# Tuning a nanobody against a transposase TnpC protein

The target was the transposase TnpC homeodomain domain-containing protein from Reyranella soli.

Target sequence: MPSDLSAQRVELDCRRAELHCRSKALKAPRRDATEAQERAFVAELDRLEVASDELEQEISDLKTRAGQPLA

Starting nanobody, numbered sequentially rather than by an antibody scheme: QVQLVESGGGLAKPGGSLRLSCVATGTSVRFLLMGWYRQAPGKDRELVAEIDIDGTANYADSVKGRFTISRDDAKNAVYLQMSDLKSEDTAVYYCNIGPNGGGPEDPDDYLYWGQGTRVTVSS

Predicted starting complex, target first:
Amino acid sequence: MPSDLSAQRVELDCRRAELHCRSKALKAPRRDATEAQERAFVAELDRLEVASDELEQEISDLKTRAGQPLA
Amino acid sequence: QVQLVESGGGLAKPGGSLRLSCVATGTSVRFLLMGWYRQAPGKDRELVAEIDIDGTANYADSVKGRFTISRDDAKNAVYLQMSDLKSEDTAVYYCNIGPNGGGPEDPDDYLYWGQGTRVTVSS
């Protein structure tokens, strides 16, 4: 159904924009950062990596569905 | 522990080329603004090139058209291809992680720097 694929594309575009905003809002530690601040920074980078990989997988799945005829 | 390790420096003749590499460990650079700075003897550290997460690059006027910054997020690395080298390019070159979303007011505010790799251009 074209509207089903269109709705999924819009949802994925929104999530991509949200991920981009989170990335731009991330602040690298300053030279006087504590070890805890460094750990928090690395942890947030790890969360961005996971979220990005999940989004890429969902985009790949959508492309597969769009390339297959539906009954 | 976040670490940046530069390599690829050395001796070059005027007009020559070198490729610098910066490999990060302890974090992913995929979502980070990455930069190359250099410091010649008796001078302040200056920005050479930087590349954001979208791949947009900025260059110092003195290196435009001669140097190219690039990133390879799968290898967690940033590169500086230096061509048409001149004696004024002689310096220690440093890789760094800058703040996302904007240029720094003061490079001394950055936490993460590599140890530096020396580039010497002489006839």

Every structure here, and every gain, loss or tie in binding, is a computational estimate rather than a measurement.

## CDR1, CDR2 and the target's helices

Scoring F31Y, in the binder's CDR1, suggested poorer predicted binding than the starting design, which remained the baseline. The phenylalanine had rested against target S23, L45, L48, E49 and S52. Tyrosine kept those neighbours and hydrogen-bonded to S52, while binder D52 lost its salt bridge to target K24. The added hydroxyl may have shifted the fit, though the contacts gave no firm explanation.

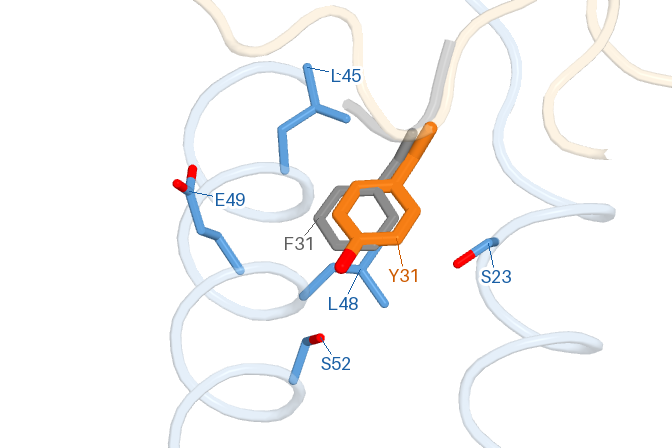
F31Y beside target S23, L45, L48, E49 and S52, with the old side chain gray, the new one orange and the target's residues blue. Dashes in these pictures mark polar contacts in a single prediction; only those that persist from model to model count as bonds in the text.

The thing to know about G26E+D52Y is that it greatly weakened the predicted interaction. Binder G26 in CDR1 had only grazed target V42, and D52 in CDR2 had paired with target K24. The variant could not be placed reliably on the target. A bulky ring at position 52 may have crowded the interface, but either substitution could have been responsible.

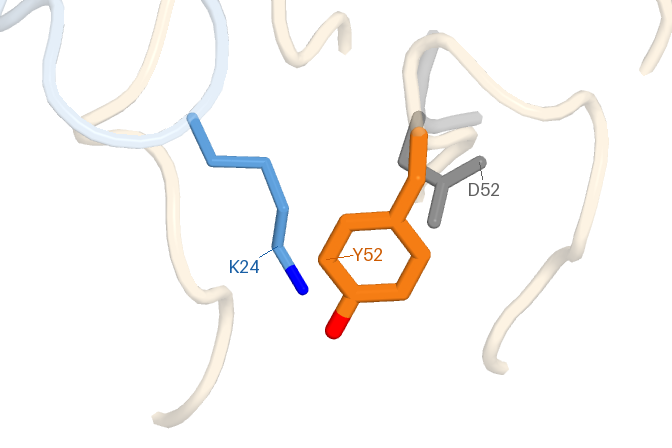
D52Y beside target K24.

## CDR3 and the target's loop

For the D108E+Y112K variant, predicted binding deteriorated sharply. In CDR3, D108 had made a backbone hydrogen bond to target R31, and Y112 had lain against target P29 and F41. No dependable bound structure emerged. A flexible, charged lysine is plausibly a poor replacement for a ring on that nonpolar patch, although this round did not separate the substitutions.

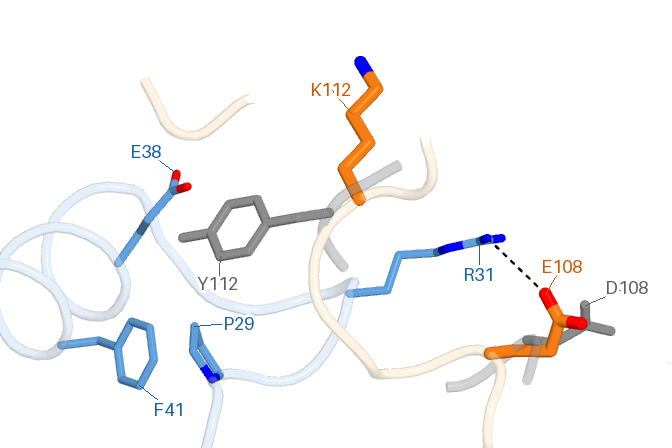
D108E+Y112K with target P29, R31, E38 and F41.

The model said D109Q+L111K left the interface about as strong as before, so the baseline stayed. Binder Q109 kept the main-chain hydrogen bond with target R31 and added a hydrogen bond to target R30. K111 retained leucine's packing against target P29, R30, R31 and E38, and formed a salt bridge with E38. The new polar contacts may only have repaid the cost of shedding water.

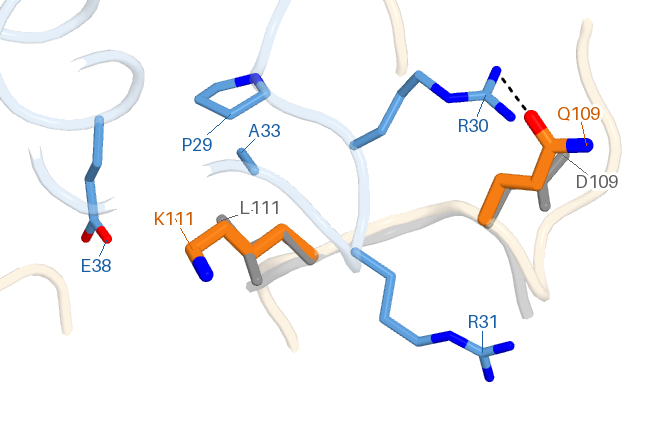
D109Q+L111K with target P29, R30, R31, A33 and E38.

## The helical face and its flanks

Next came L32D+D108E, predicted to bind far more loosely than the baseline. Binder L32 in CDR1 had sat against target F41 and L45, while D108 had bonded to target R31. The variant had no trustworthy placement. Burying a carboxylate against hydrophobic residues is usually costly, but D108E was never tested alone and may have contributed.

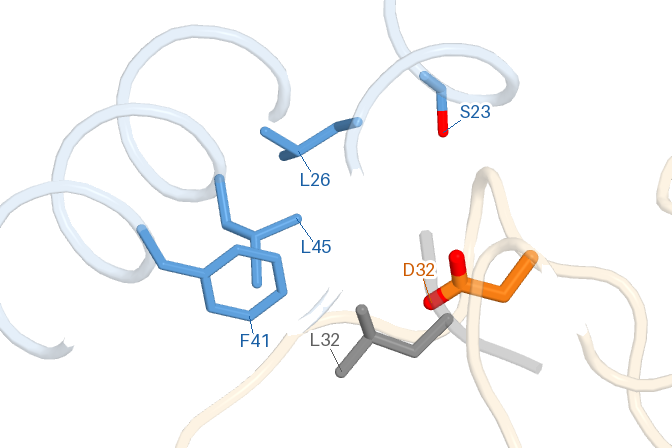
L32D among target S23, L26, F41 and L45.

The T27P+F31W variant was set against the baseline, and its predicted binding was indistinguishable. Binder T27 had scarcely reached target L45, whereas proline packed against both V42 and L45. Tryptophan kept the phenylalanine's partners and hydrogen-bonded to target E49, and binder L32 gained contact with target L26. The extra contacts brought no evident benefit, and the pair was not kept.

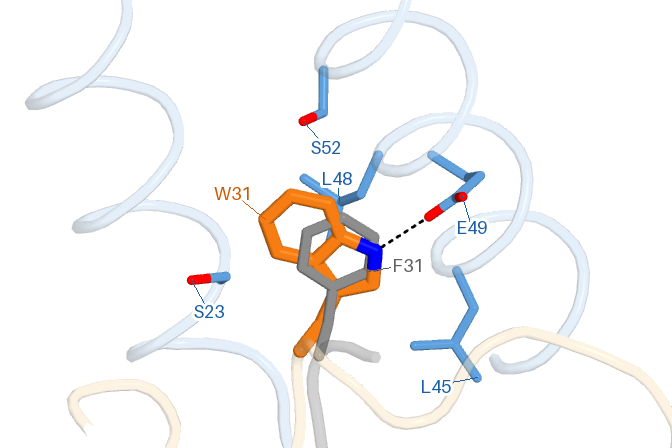
F31W with target S23, L45, L48, E49 and S52.

Scoring D52L+D108G suggested poorer binding in the model. Neither new residue held a lasting contact, so the salt bridge to target K24 and the backbone bond to target R31 both disappeared. Binder L111 also came away from target R30. Glycine may have loosened this stretch of CDR3, though the leucine's share was unknown.

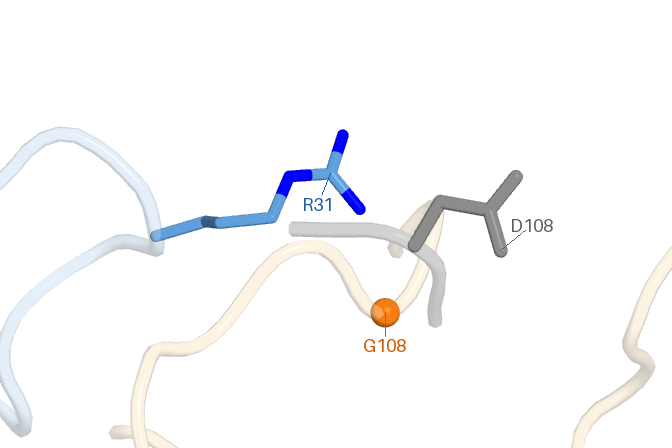
D108G beside target R31.

## Charged patches and their neighbours

The thing to know about S28R+P99D is that it strengthened the predicted interaction, and the pair entered the baseline. Binder S28 in CDR1 had only brushed target L45 and E49, and P99 in CDR3 had hardly met target A28. Now R28 formed a salt bridge with target E49, while D99 lay against target K27, hydrogen-bonded to the backbone of A28 and paired with target R30.

Binder P104 and Y110 also settled against target R30, with Y110 reaching A28 too. Placing complementary charges at two underused positions probably helped, although neither could be credited alone.

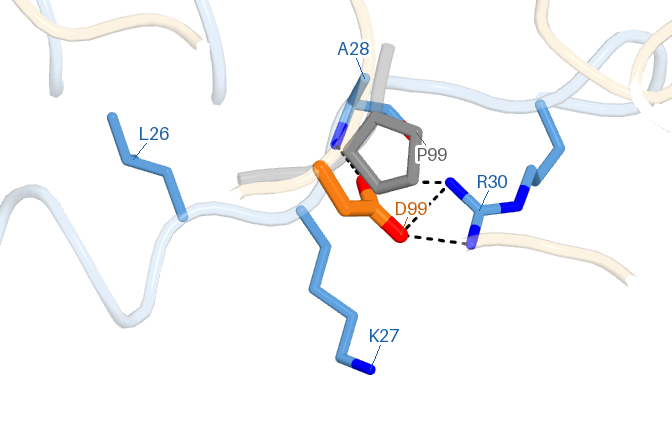
P99D with target L26, K27, A28 and R30.

For the F31L+I53V variant, predicted binding persisted about unchanged, and the baseline stood. Both smaller side chains reached less of the target: position 31 lost S23 and S52 but held L45, L48 and E49, and position 53 in CDR2 lost H20 but held K24. New packing of binder T27 against target L45 and a salt bridge from binder R28 to target D53 may have compensated.

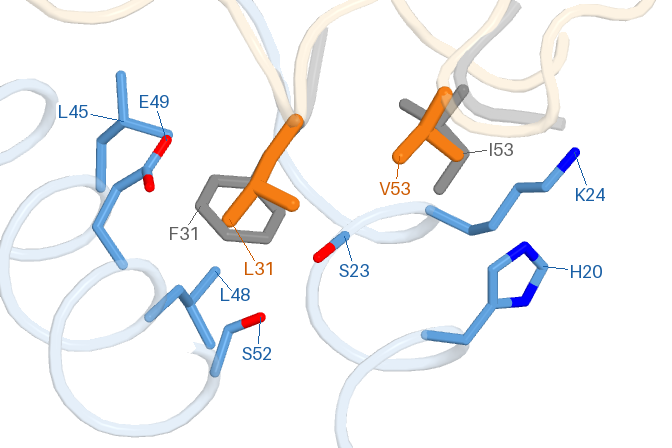
F31L+I53V with target H20, S23, K24, L45, L48, E49 and S52.

The model said D99L+Y112L weakened the interface severely, leaving no reliable bound arrangement. Binder D99 had engaged target K27, A28 and R30. In this baseline, Y112 had covered target P29, E38 and F41 and hydrogen-bonded to E38. Leucine side chains can supply neither salt bridges nor hydrogen bonds, so CDR3 may have lost two footholds at once.

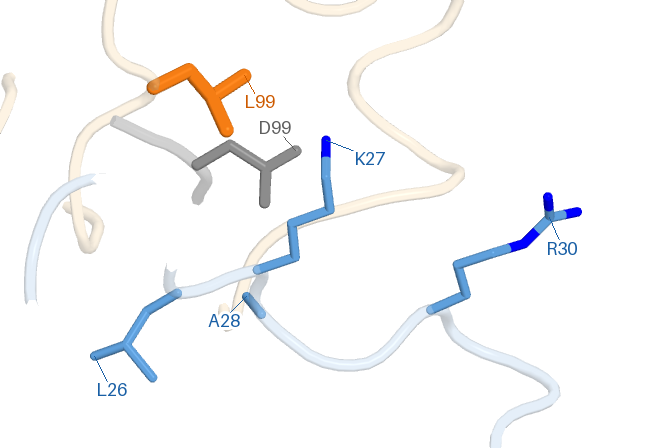
D99L with target L26, K27, A28 and R30.

## Around target K24 and F41

Next came L32I+N100Q, predicted to bind more tightly than the baseline, and both substitutions were carried forward. Binder I32 kept leucine's contacts with target F41 and L45 and added L26. In CDR3, Q100 still touched target K24 but lacked asparagine's hydrogen bond to the backbone of S23.

Elsewhere, binder T27 gained packing against target V42 and binder I97 against target F41, while D99 lost its bond to target A28. Better hydrophobic packing may have outweighed the missing hydrogen bonds.

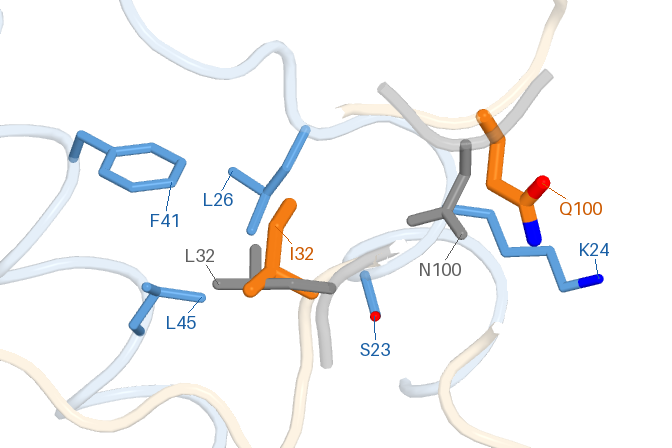
L32I+N100Q with target S23, K24, L26, F41 and L45.

The D52G+I97L variant was set against this baseline, and its computed binding was about the same, so it was not adopted. Leucine at binder position 97 met target F41 as isoleucine had, while glycine gave up the salt bridge to target K24. Binder R30 lost its bridge to target D53 and I32 left target L45, but D99 regained its bond to target A28. The D52 salt bridge therefore looked dispensable, at least in this setting.

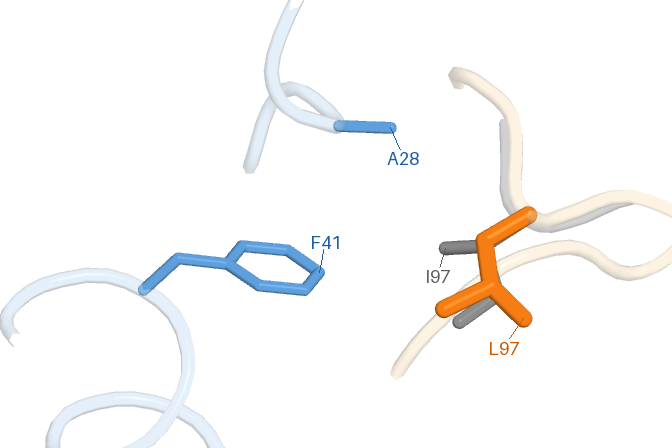
I97L beside target A28 and F41.

Scoring I53H+Y112Q suggested far poorer predicted binding, with no convincing placement on the target. Binder I53 had leaned on target H20, and Y112 on target P29, E38 and F41. Losing the tyrosine ring was a likely cause, given the earlier rounds at that position, but the more polar histidine could also have mattered.

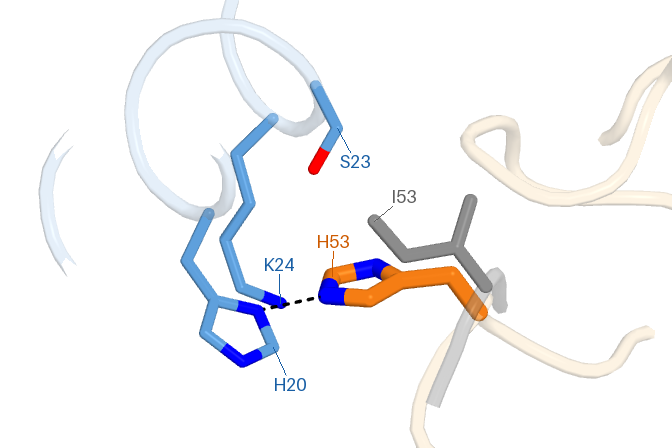
I53H with target H20, S23 and K24.

## CDR3 along target P29 to E38

The thing to know about P104E+D109S is that it left the predicted interaction essentially alone, and the baseline with it. Binder P104 had touched target R30, whereas glutamate found no stable partner despite the arginines nearby. S109 preserved the main-chain bond with target R31, and D99 recovered its bond to target A28. Position 109 probably accepted both serine and glutamine because it bonded through its backbone.

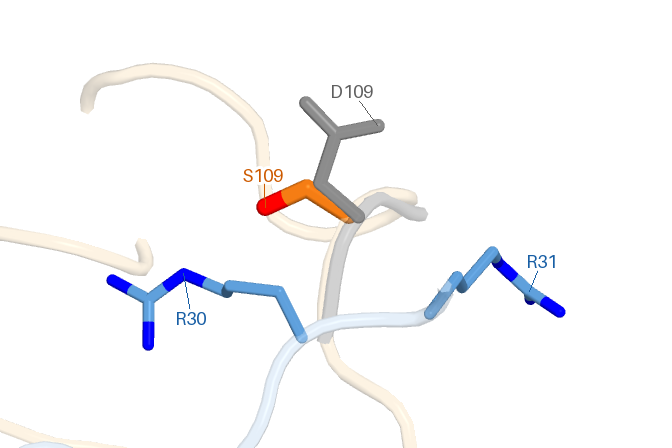
D109S beside target R30 and R31.

For the Y112R variant, predicted binding deteriorated steeply. Arginine made a salt bridge with target E38 but gave up the tyrosine's packing against P29, E38 and F41, and binder D108 lost its bond to target R31. This substitution came alone, so the loss could be traced to position 112. A charge pair apparently could not replace a well-seated aromatic ring.

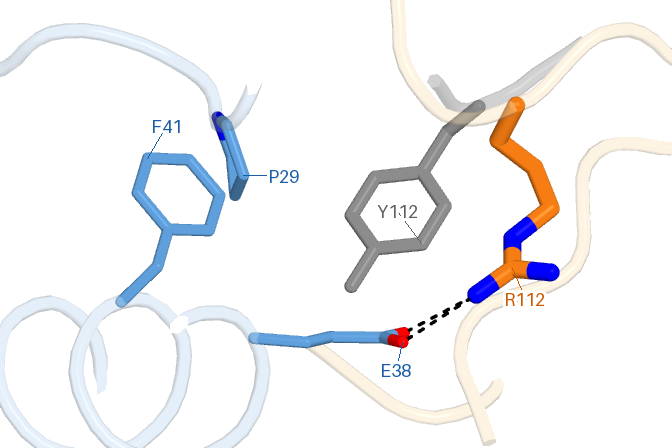
Y112R with target P29, E38 and F41.

The model said L111N greatly weakened the interface. Asparagine kept the main-chain bond with target P29 and the packing against target P29, R30 and R31, but traded packing against E38 for a hydrogen bond. Binder R28 and I32 also lost packing against target E49 and L26, respectively. Since lysine had been tolerated here alongside D109Q, the position may need a stretch of hydrocarbon that asparagine lacks.

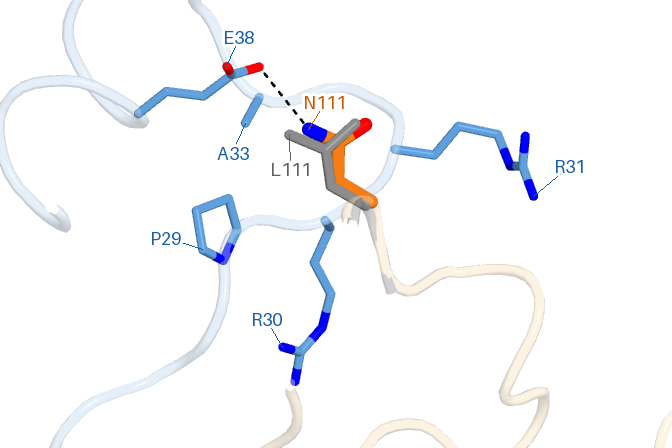
L111N with target P29, R30, R31, A33 and E38.

## Target S23, K27 and the E49 patch

Next came F31L+I97F, predicted to bind more loosely than the baseline. Binder L31 kept target L48 and E49, lost S52, and exchanged packing against S23 for a backbone hydrogen bond. F97 still met target F41, while binder T27 left target V42 and D99 regained its bond to target A28. F31L had been neutral alongside I53V on an earlier baseline, so the larger ring at 97 was a plausible but unproven cause.

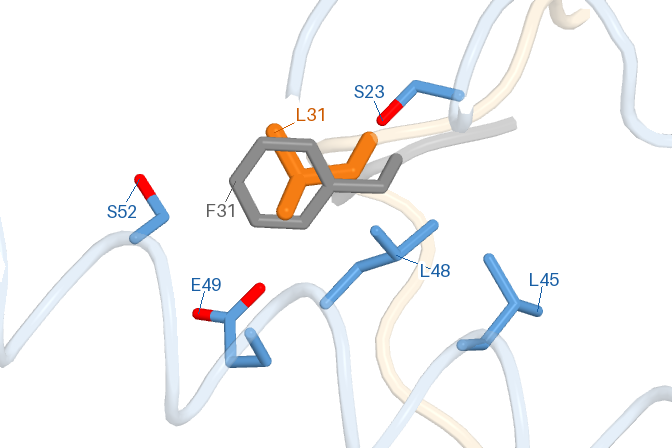
F31L with target S23, L45, L48, E49 and S52.

The Q100N variant was set against the baseline, and its predicted binding was superior, so it was carried forward. Glutamine had only rested against target K24. The restored asparagine kept that contact, hydrogen-bonded to the backbone of target S23 and made a main-chain bond with L26. Binder D99 recovered its bond to target A28, though F31 left target S23.

The shorter amide seemed to fit the target's backbone better. The reversal also isolated L32I as the source of the gain from L32I+N100Q.

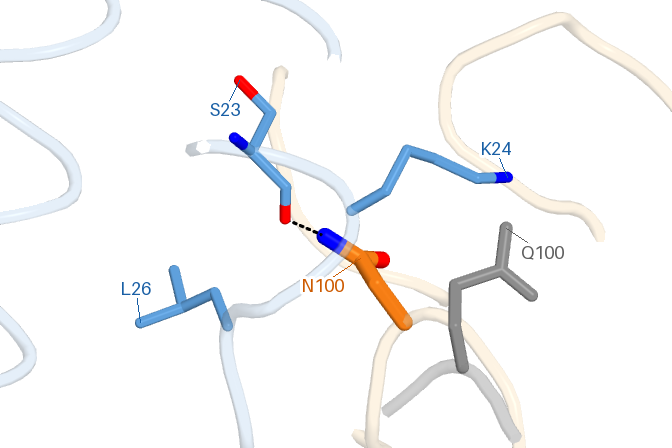
Q100N with target S23, K24 and L26.

Scoring R28Y+G101D suggested poorer predicted binding, and the baseline held. Binder Y28 lay against target D46 and E49 without arginine's salt bridge. In CDR3, G101 had just skimmed target K24, and aspartate there made a backbone hydrogen bond to target K27. Binder R30 lost its packing against target E49 and its bond to S52, and N100 lost its main-chain bond with target L26. Those losses probably outweighed the additions, though either substitution could have driven the drop.

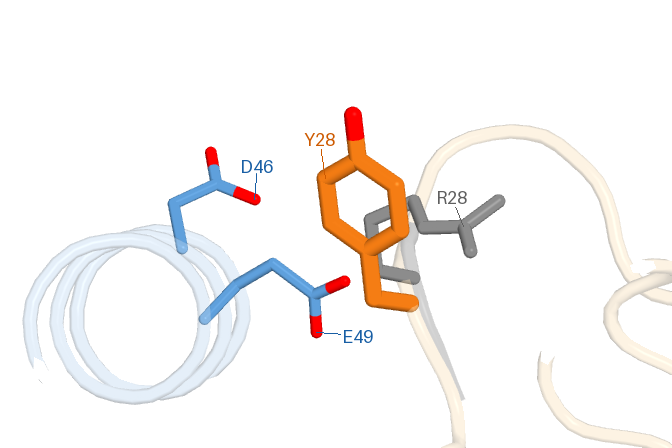
R28Y beside target D46 and E49.

## What this target wants from a binder

The best design carried S28R+L32I+P99D. It was predicted to bind far better than the starting nanobody, and its interface was modelled with confidence.

Final sequence: QVQLVESGGGLAKPGGSLRLSCVATGTRVRFILMGWYRQAPGKDRELVAEIDIDGTANYADSVKGRFTISRDDAKNAVYLQMSDLKSEDTAVYYCNIGDNGGGPEDPDDYLYWGQGTRVTVSS

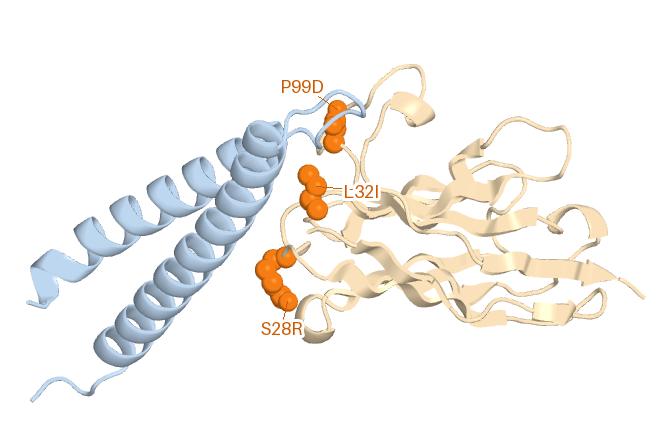
The whole final complex, with the target pale blue, the binder pale orange and the side chains of S28R+L32I+P99D as orange spheres.

The predictions favoured nonpolar cover around target F41. Binder I32 met target L26, F41 and L45, suiting that site better than leucine, with I97 and Y112 also against F41. The clearest requirements were the tyrosine at binder position 112 and a side chain with enough hydrocarbon at 111, such as leucine, both lying over target P29 and E38.

Around that core, the predictions favoured complementary charge and backbone pairing. Binder R28 and R30 faced the acidic helix bearing target E49 and D53, with F31 packed alongside, while binder D99 paired with target K27 and R30. A short asparagine at binder position 100 reached the target's backbone, and positions 108, 109 and 111 held the target's loop through backbone hydrogen bonds. The side chains at binder positions 104 and 109 appeared more negotiable.

The predictions argued most clearly against arginine at binder position 112, asparagine at 111, tyrosine at 31 and glutamine at 100. Paired substitutions also cast doubt on every other replacement tried for Y112, on aspartate at 32 and on changes to D108. Above all, they favoured adding polar contacts where the existing hydrophobic packing could stay intact.